# Tuning a helical minibinder against FlbD

The starting design is a 78-residue minibinder that rests its second and third helices against the strands and loops of its target, the flagellar protein FlbD from Nocardioidaceae.

Target sequence: MILLTRLSGSPFVLNSDLIERIDSAPDTIVTLVDGSKYVVSEDMRDVVDAVRRHRAEVIALSEAVQIAAEAVHAPPPPPARERPSLSVVTPDEHRSEVNR

Starting design: SSAEEDAAAARALKAMIALSEAMLREMPDREIEAALLTAQVLLDMLRNGDSERVNRRLGRLTRYVERVKAAFERARRQ

Co-folded model of the target and the binder:
């Protein structure tokens, strides 16, 4: 999804995967694969750059998710046992350390 | 902008729409389709009270439509 601006100044979000073509005439017109057309205030180069940045971000995020998914095969590290100076299993800080 | 200026802008936009539609009935042309769409968007903005944005863009669109009309008329004569 990329953020674009109508000539009115109203923002909208567009699925950039649906863009068929971009024209400059004289304002930028974004045509979707279903024939829908949007006249936007961004220059044609700015729209191309936004699509490029979005694709780059999707690729980077996809790699990060893949790395995290591969880490799932290792058992999660046990939670650090927080041993407060307390001495009990139940969270009790006053005696066996009371608290609330 | 005054009511008089808005009325003049609306008349200009409506004239460009009518011209563009007439040219498209004779032959398809992507530049004419683009001019038609932009004029429709600006007319809608004007009707919603956005005179300043419309006025900033109206001159540029008018010159574009004049250029497209001239190219259209040359193509017809061939």
């Amino acid at each position: 999804m990329i953020l674009l601006t109508r000539l009115s100044g109203s923002p909208f979000v567009l699925n950039s995967d649906l863009i068929e073509r971009i024209d400059s005439a004289p304002d930028t017109i974004v045509t979707l694969v279903d024939g829908s057309k949007y006249v936007v205030s961004e220059d044609m180069r700015d729209v191309v750059d936004a699509v490029r940045r979005h694709r780059a971000e999707v690729i980077a995020l996809s790699e990060a998710v893949q790395i995290a998914a591969e880490a799932v095969h290792a058992p999660p590290p046990p939670p650090a046992r927080e041993r407060p100076s307390l001495s009990v299993v139940t969270p009790d800080e006053h005696r066996s350390e009371v608290n609330r | 902008s005054s009511a008089e200026e808005d009325a003049a802008a609306a008349r200009a936009l409506k004239a460009m729409i009518a011209l563009s539609e007439a040219m498209l009935r004779e032959m398809p042309d992507r530049e004419i389709e683009a001019a038609l769409l932009t004029a429709q968007v600006l007319l809608d903005m004007l009707r919603n009270g956005d005179s300043e944005r419309v006025n900033r863009r109206l001159g540029r669109l008018t010159r574009y439509v004049e250029r497209v009309k001239a190219a259209f008329e040359r193509a017809r004569r061939q």

On binder helix 2, L37, V41 and M45 cover a largely hydrophobic patch around target L7, I29 and V39. Helix 3 reaches the loops: binder R53 hydrogen-bonds to the backbone of target S8, binder R57 and R60 form salt bridges with target D27, and binder Y64 lies against target A25 and P26.

Every structure and outcome here is computed, and no binding was measured. Substitutions always refer to the binder.

## 1. E5R/Y64F

What happens with E5R/Y64F? Binder E5 has no lasting contact with FlbD, while Y64 rests on target A25 and P26.

Prediction: The modelled interface deteriorates, and the starting design remains the running best. The variant cannot be placed reliably, so it is unclear whether the charge reversal or the missing hydroxyl matters.

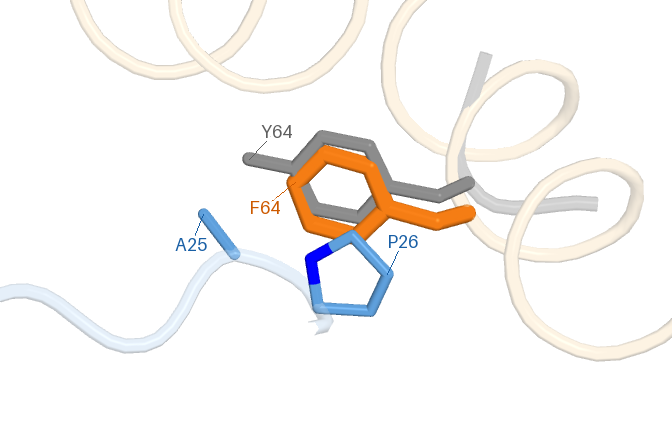
Y64F beside target A25 and P26, with the old side chain gray, the new one orange and target residues blue. The close-ups each come from a single predicted structure, whose polar contacts are dashed; the discussion ignores those that don't recur across predictions.

## 2. T38L/L42Y

How does T38L/L42Y fare? Binder T38 only grazes target A25, D27, I29 and V39, and binder L42 just reaches target L7.

Prediction: The modelled interface improves greatly, and both substitutions enter the running best. L38 packs against target P26, D27, I29 and V39, while Y42 meets target L7 and hydrogen-bonds to D27. The larger side chains probably fill loose space, though their separate shares are unknown.

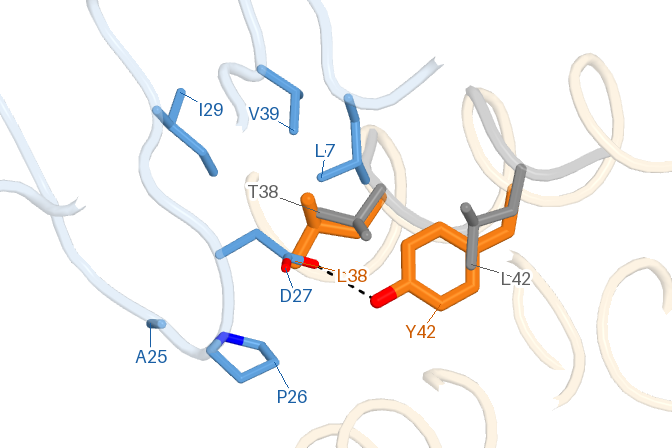
T38L/L42Y among target L7, A25, P26, D27, I29 and V39.

## 3. Y42I/D50R

What follows from Y42I/D50R? Binder Y42 spans target L7 and D27, and D50, in a binder loop, brushes target S8.

Prediction: The modelled interface deteriorates sharply, leaving no dependable binding position. Isoleucine lacks tyrosine's reach and hydrogen-bonding hydroxyl, a plausible cost, but the charge reversal may also contribute.

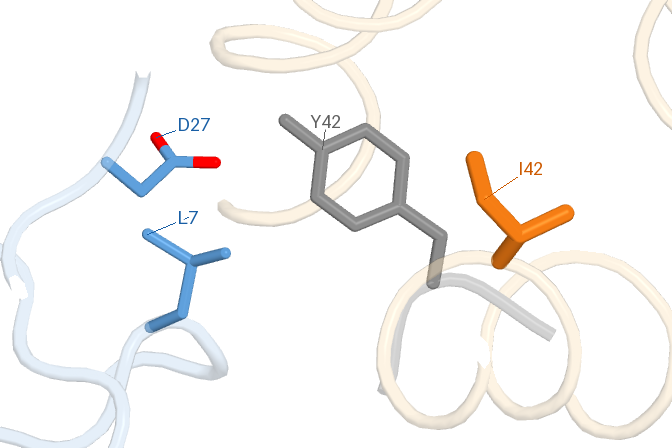
Y42I near target L7 and D27, with the variant overlaid on the earlier pose.

## 4. Y42L/Y64I

What if Y42L/Y64I makes both tyrosines aliphatic? Binder Y42 contacts target L7 and D27, and binder Y64 covers target A25 and P26.

Prediction: There is a large deterioration in the modelled interface, and the binder's placement becomes uncertain. Both replacements are hydrophobic, which suggests that ring shape or a hydroxyl matters at one or both sites.

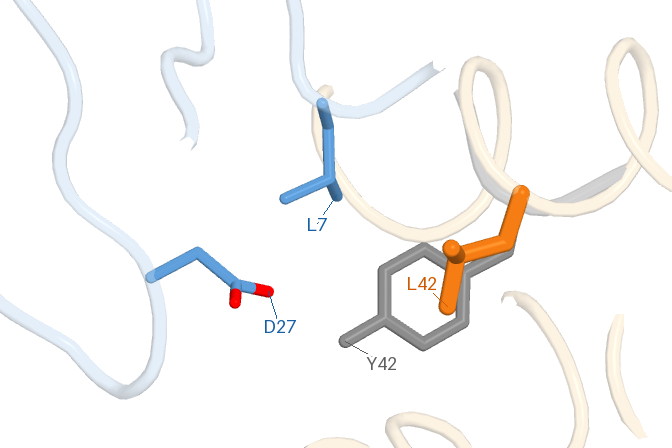
Y42L near target L7 and D27, superimposed on the earlier pose.

## 5. A34H/T62I

What does A34H/T62I do? Binder A34 scarcely reaches target I29, and binder T62 makes no stable contact.

Prediction: The modelled interface improves, and this variant becomes the running best. H34 fits against target D23, I29 and K37, hydrogen-bonding to the lysine, while I62 still has no steady partner. The added reach at 34 is a plausible explanation, although neither substitution is tested alone.

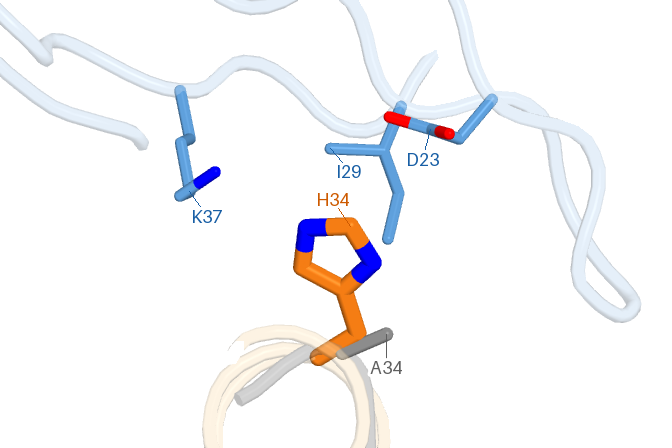
A34H beside target D23, I29 and K37.

## 6. L37D/Y64W

How is L37D/Y64W received? Binder L37 sits on target I29, K37 and V39, and binder Y64 on target A25 and P26.

Prediction: The modelled interface deteriorates severely, with no trustworthy arrangement of the pair. Burying aspartate against hydrophobic residues is probably costly even near a lysine, and tryptophan's bulk could add to the trouble.

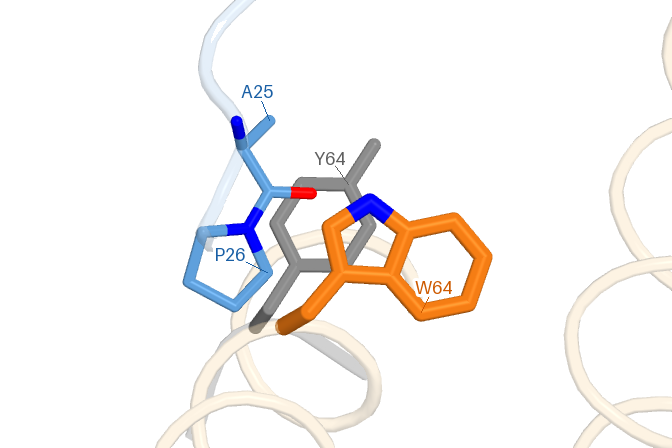
Y64W by target A25 and P26, overlaid on the earlier pose.

## 7. E33D/H34Y

Does E33D/H34Y change things? Binder E33 skims target K37, while binder H34 hydrogen-bonds to that lysine and touches target D23 and I29.

Prediction: The modelled interface holds about steady, and the running best is kept. Y34 has the same neighbours as histidine but hydrogen-bonds to target D23 instead, and D33 makes no lasting contact. Either polar ring seems to suit position 34.

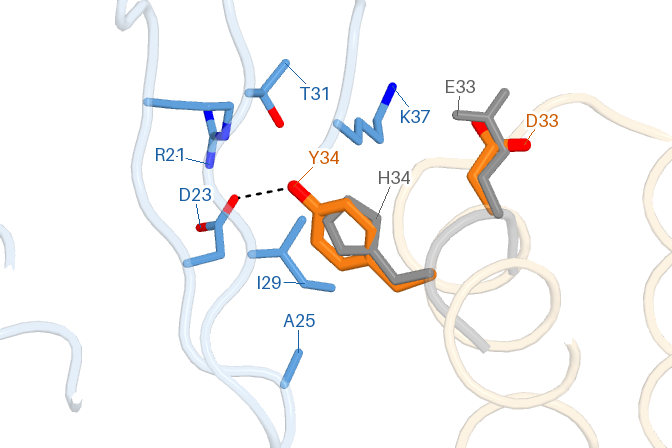
E33D/H34Y with nearby target residues, including D23, I29 and K37.

## 8. R30Y/L37F

What comes of adding rings with R30Y/L37F? Binder R30 lies against the similarly charged target R21, and binder L37 against target I29, K37 and V39.

Prediction: The modelled interface deteriorates greatly. Y30 still touches target R21 and F37 adds target Y38, but binder H34 loses its hydrogen bond and binder V41 loses its packing on target L7. The rings may shift helix 2 enough to outweigh any relief of charge repulsion.

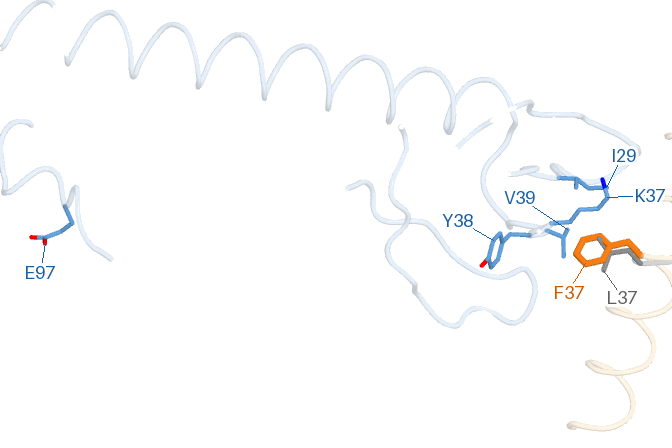
L37F with target residues including I29, K37, Y38 and V39.

## 9. V41L/L61V

What about swapping side chains with V41L/L61V? Binder V41 packs against target L7, and binder L61 lightly touches target P26.

Prediction: A steep deterioration of the modelled interface follows. L41 reaches both target L7 and V39, while V61 has no steady contact. These contacts do not explain so large a loss.

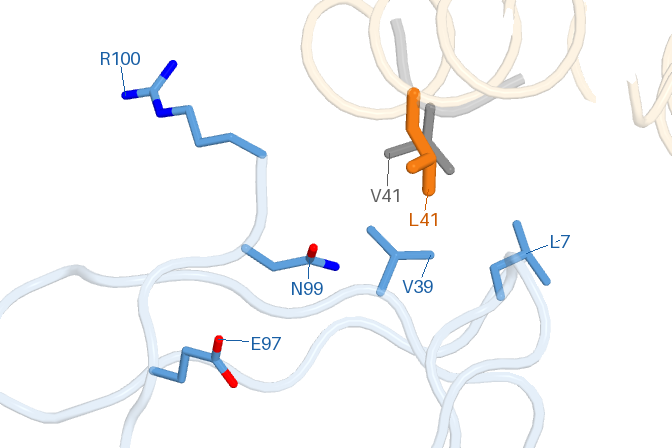
V41L with target L7, V39, E97, N99 and R100.

## 10. R60M/Y64G

How does helix 3 respond to R60M/Y64G? In the running best, both residues lean on target P26, and Y64 also on target A25.

Prediction: The modelled interface deteriorates heavily. M60 keeps target P26, but G64 loses contact. Binder R57 gains packing on target D27, and binder M45 leaves target S8. Glycine removes the ring and may loosen the helix, though M60 could share responsibility.

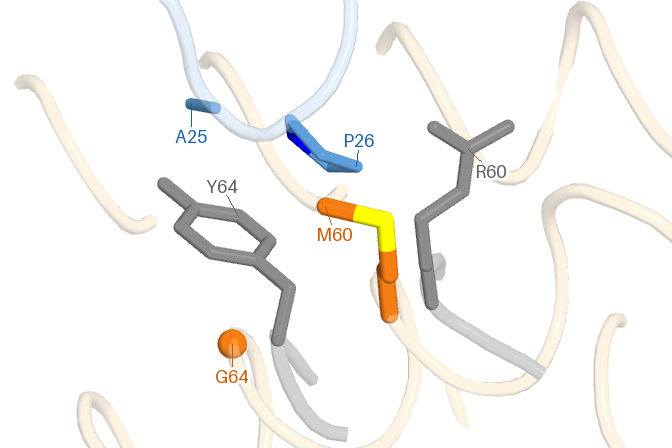
R60M/Y64G opposite target A25 and P26.

## 11. L38R/M45W

Where does L38R/M45W lead? Binder L38 nestles against target D27, I29 and V39, and binder M45 against target L7 and S8.

Prediction: The modelled interface deteriorates drastically, and no reliable docking emerges. A charge in the hydrophobic patch, a bulky ring replacing flexible methionine, or both could spoil the fit.

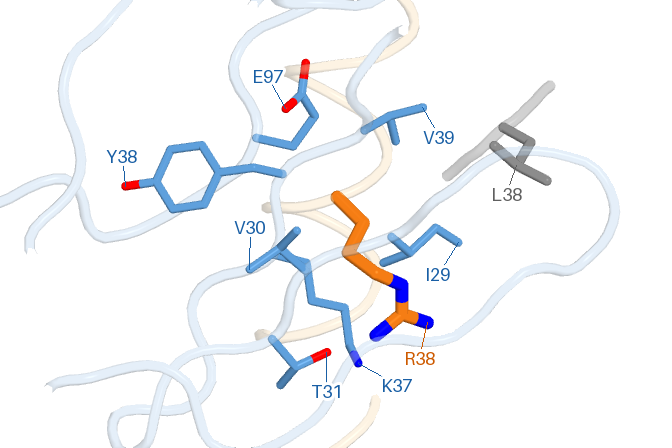
L38R superimposed on the earlier pose, near target residues including I29, K37 and V39.

## 12. H34E/R60P

What is the effect of H34E/R60P? Binder H34 contacts target D23, I29 and K37, and binder R60 rests on target P26.

Prediction: The modelled interface suffers a large deterioration. E34 forms a salt bridge with target K37 but sits near the negative target D23, which now pairs with binder R30. P60 hardly reaches target P26. Charge repulsion and proline's tendency to disrupt helices may outweigh the new salt bridges.

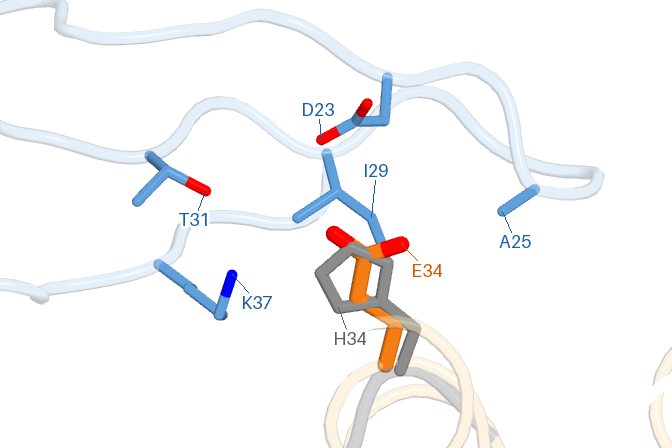
H34E among target D23, A25, I29, T31 and K37.

## 13. E33Q/R53S

What if E33Q/R53S removes two charges? Binder E33 grazes target K37, and binder R53 hydrogen-bonds to the backbone of target S8.

Prediction: The modelled interface deteriorates. Q33 remains marginal, S53 loses the hydrogen bond, and binder M45 no longer packs against target S8. Serine is probably too short to secure this edge, although its effect is not isolated.

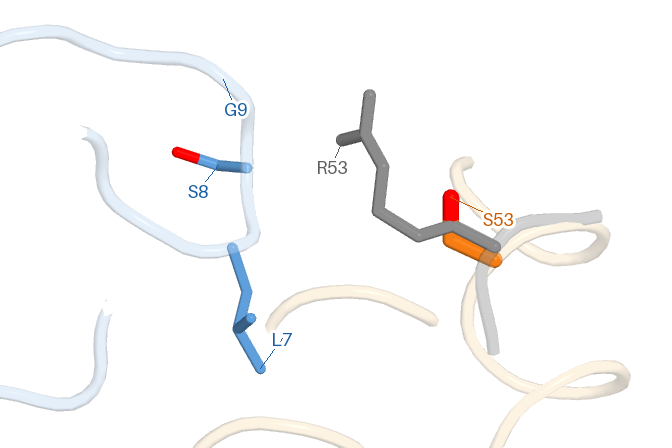
R53S near target L7, S8 and G9.

## 14. R30W/V41N

How does R30W/V41N turn out? Binder R30 touches target R21, and binder V41 touches target L7.

Prediction: The modelled interface deteriorates sharply, and where the binder sits is left in doubt. Polar asparagine is probably a poor partner for leucine, and tryptophan may be hard to accommodate.

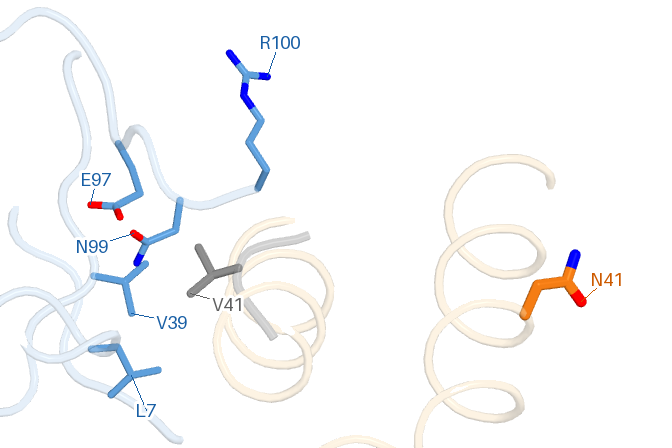
V41N overlaid on the earlier pose, with target residues including L7 and V39.

## 15. H34R/Y42L

What happens under H34R/Y42L? Besides their packing, binder H34 and Y42 hydrogen-bond to target K37 and D27, respectively.

Prediction: The modelled interface deteriorates severely, without a convincing placement. Leucine cannot make tyrosine's hydrogen bond, and arginine could be repelled by target K37, so either may contribute.

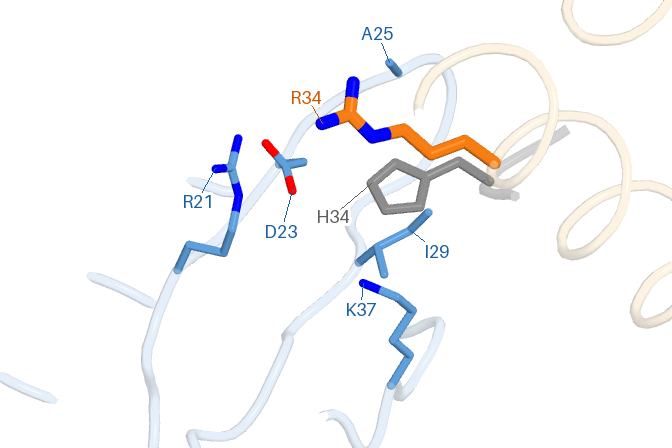
H34R superimposed on the earlier pose, near target R21, D23, A25, I29 and K37.

## 16. L37M/D44E

What does L37M/D44E bring? Binder L37 lies on target I29, K37 and V39, while binder D44 has no regular partner on FlbD.

Prediction: The modelled interface deteriorates. M37 trades target I29 for Y38, and E44 still makes no steady contact. Leucine's branched shape may fit this patch better, though an effect of D44E cannot be excluded.

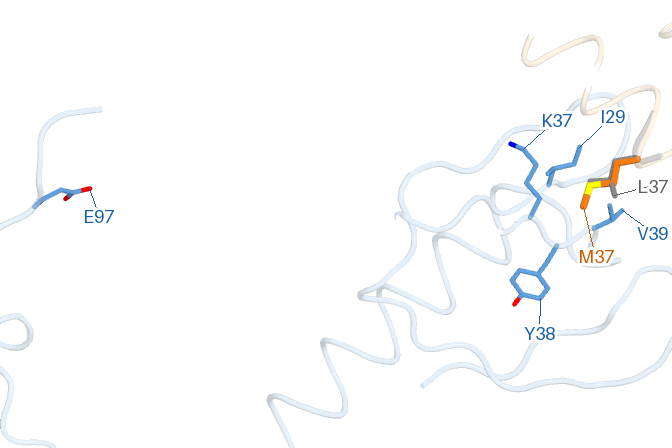
L37M with target residues including I29, K37, Y38 and V39.

## What FlbD wants from a binder

The best design overall is variant 5, carrying A34H/T38L/L42Y/T62I. Its interface is confidently modelled and greatly improved over the start.

Final design: SSAEEDAAAARALKAMIALSEAMLREMPDREIEHALLLAQVYLDMLRNGDSERVNRRLGRLIRYVERVKAAFERARRQ

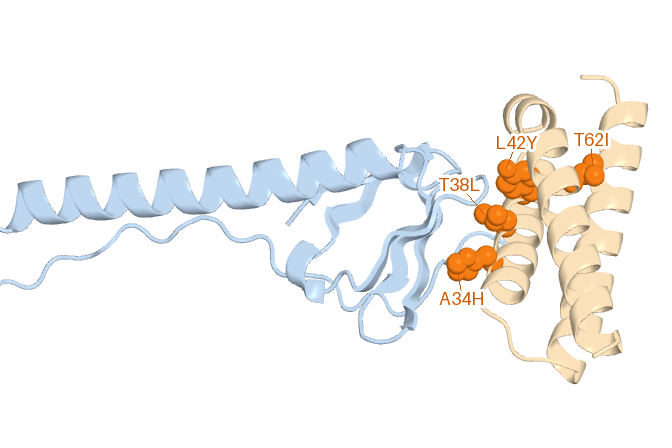
The final complex, with the target pale blue, the binder pale orange and the side chains changed by A34H/T38L/L42Y/T62I as orange spheres.

The predictions favor a hydrophobic stripe on helix 2, with binder L37, L38, V41 and M45 covering target L7, I29 and V39. Beside it, they favor rings that both pack and hydrogen-bond: tyrosine at 42 for target L7 and D27, and histidine or tyrosine at 34 between target D23 and K37. On helix 3, they favor keeping R53 for the backbone of target S8, and R60 and Y64 against the loop at target P26. Binder R57 pairs with target D27, but no variant tests it.

Variants fare worse in the predictions when they put charged or polar residues in the stripe, enlarge or reshape its side chains, replace Y42 or Y64, shorten R53, or bring glycine or proline into helix 3. Because the substitutions come in pairs, each of these preferences is an inference.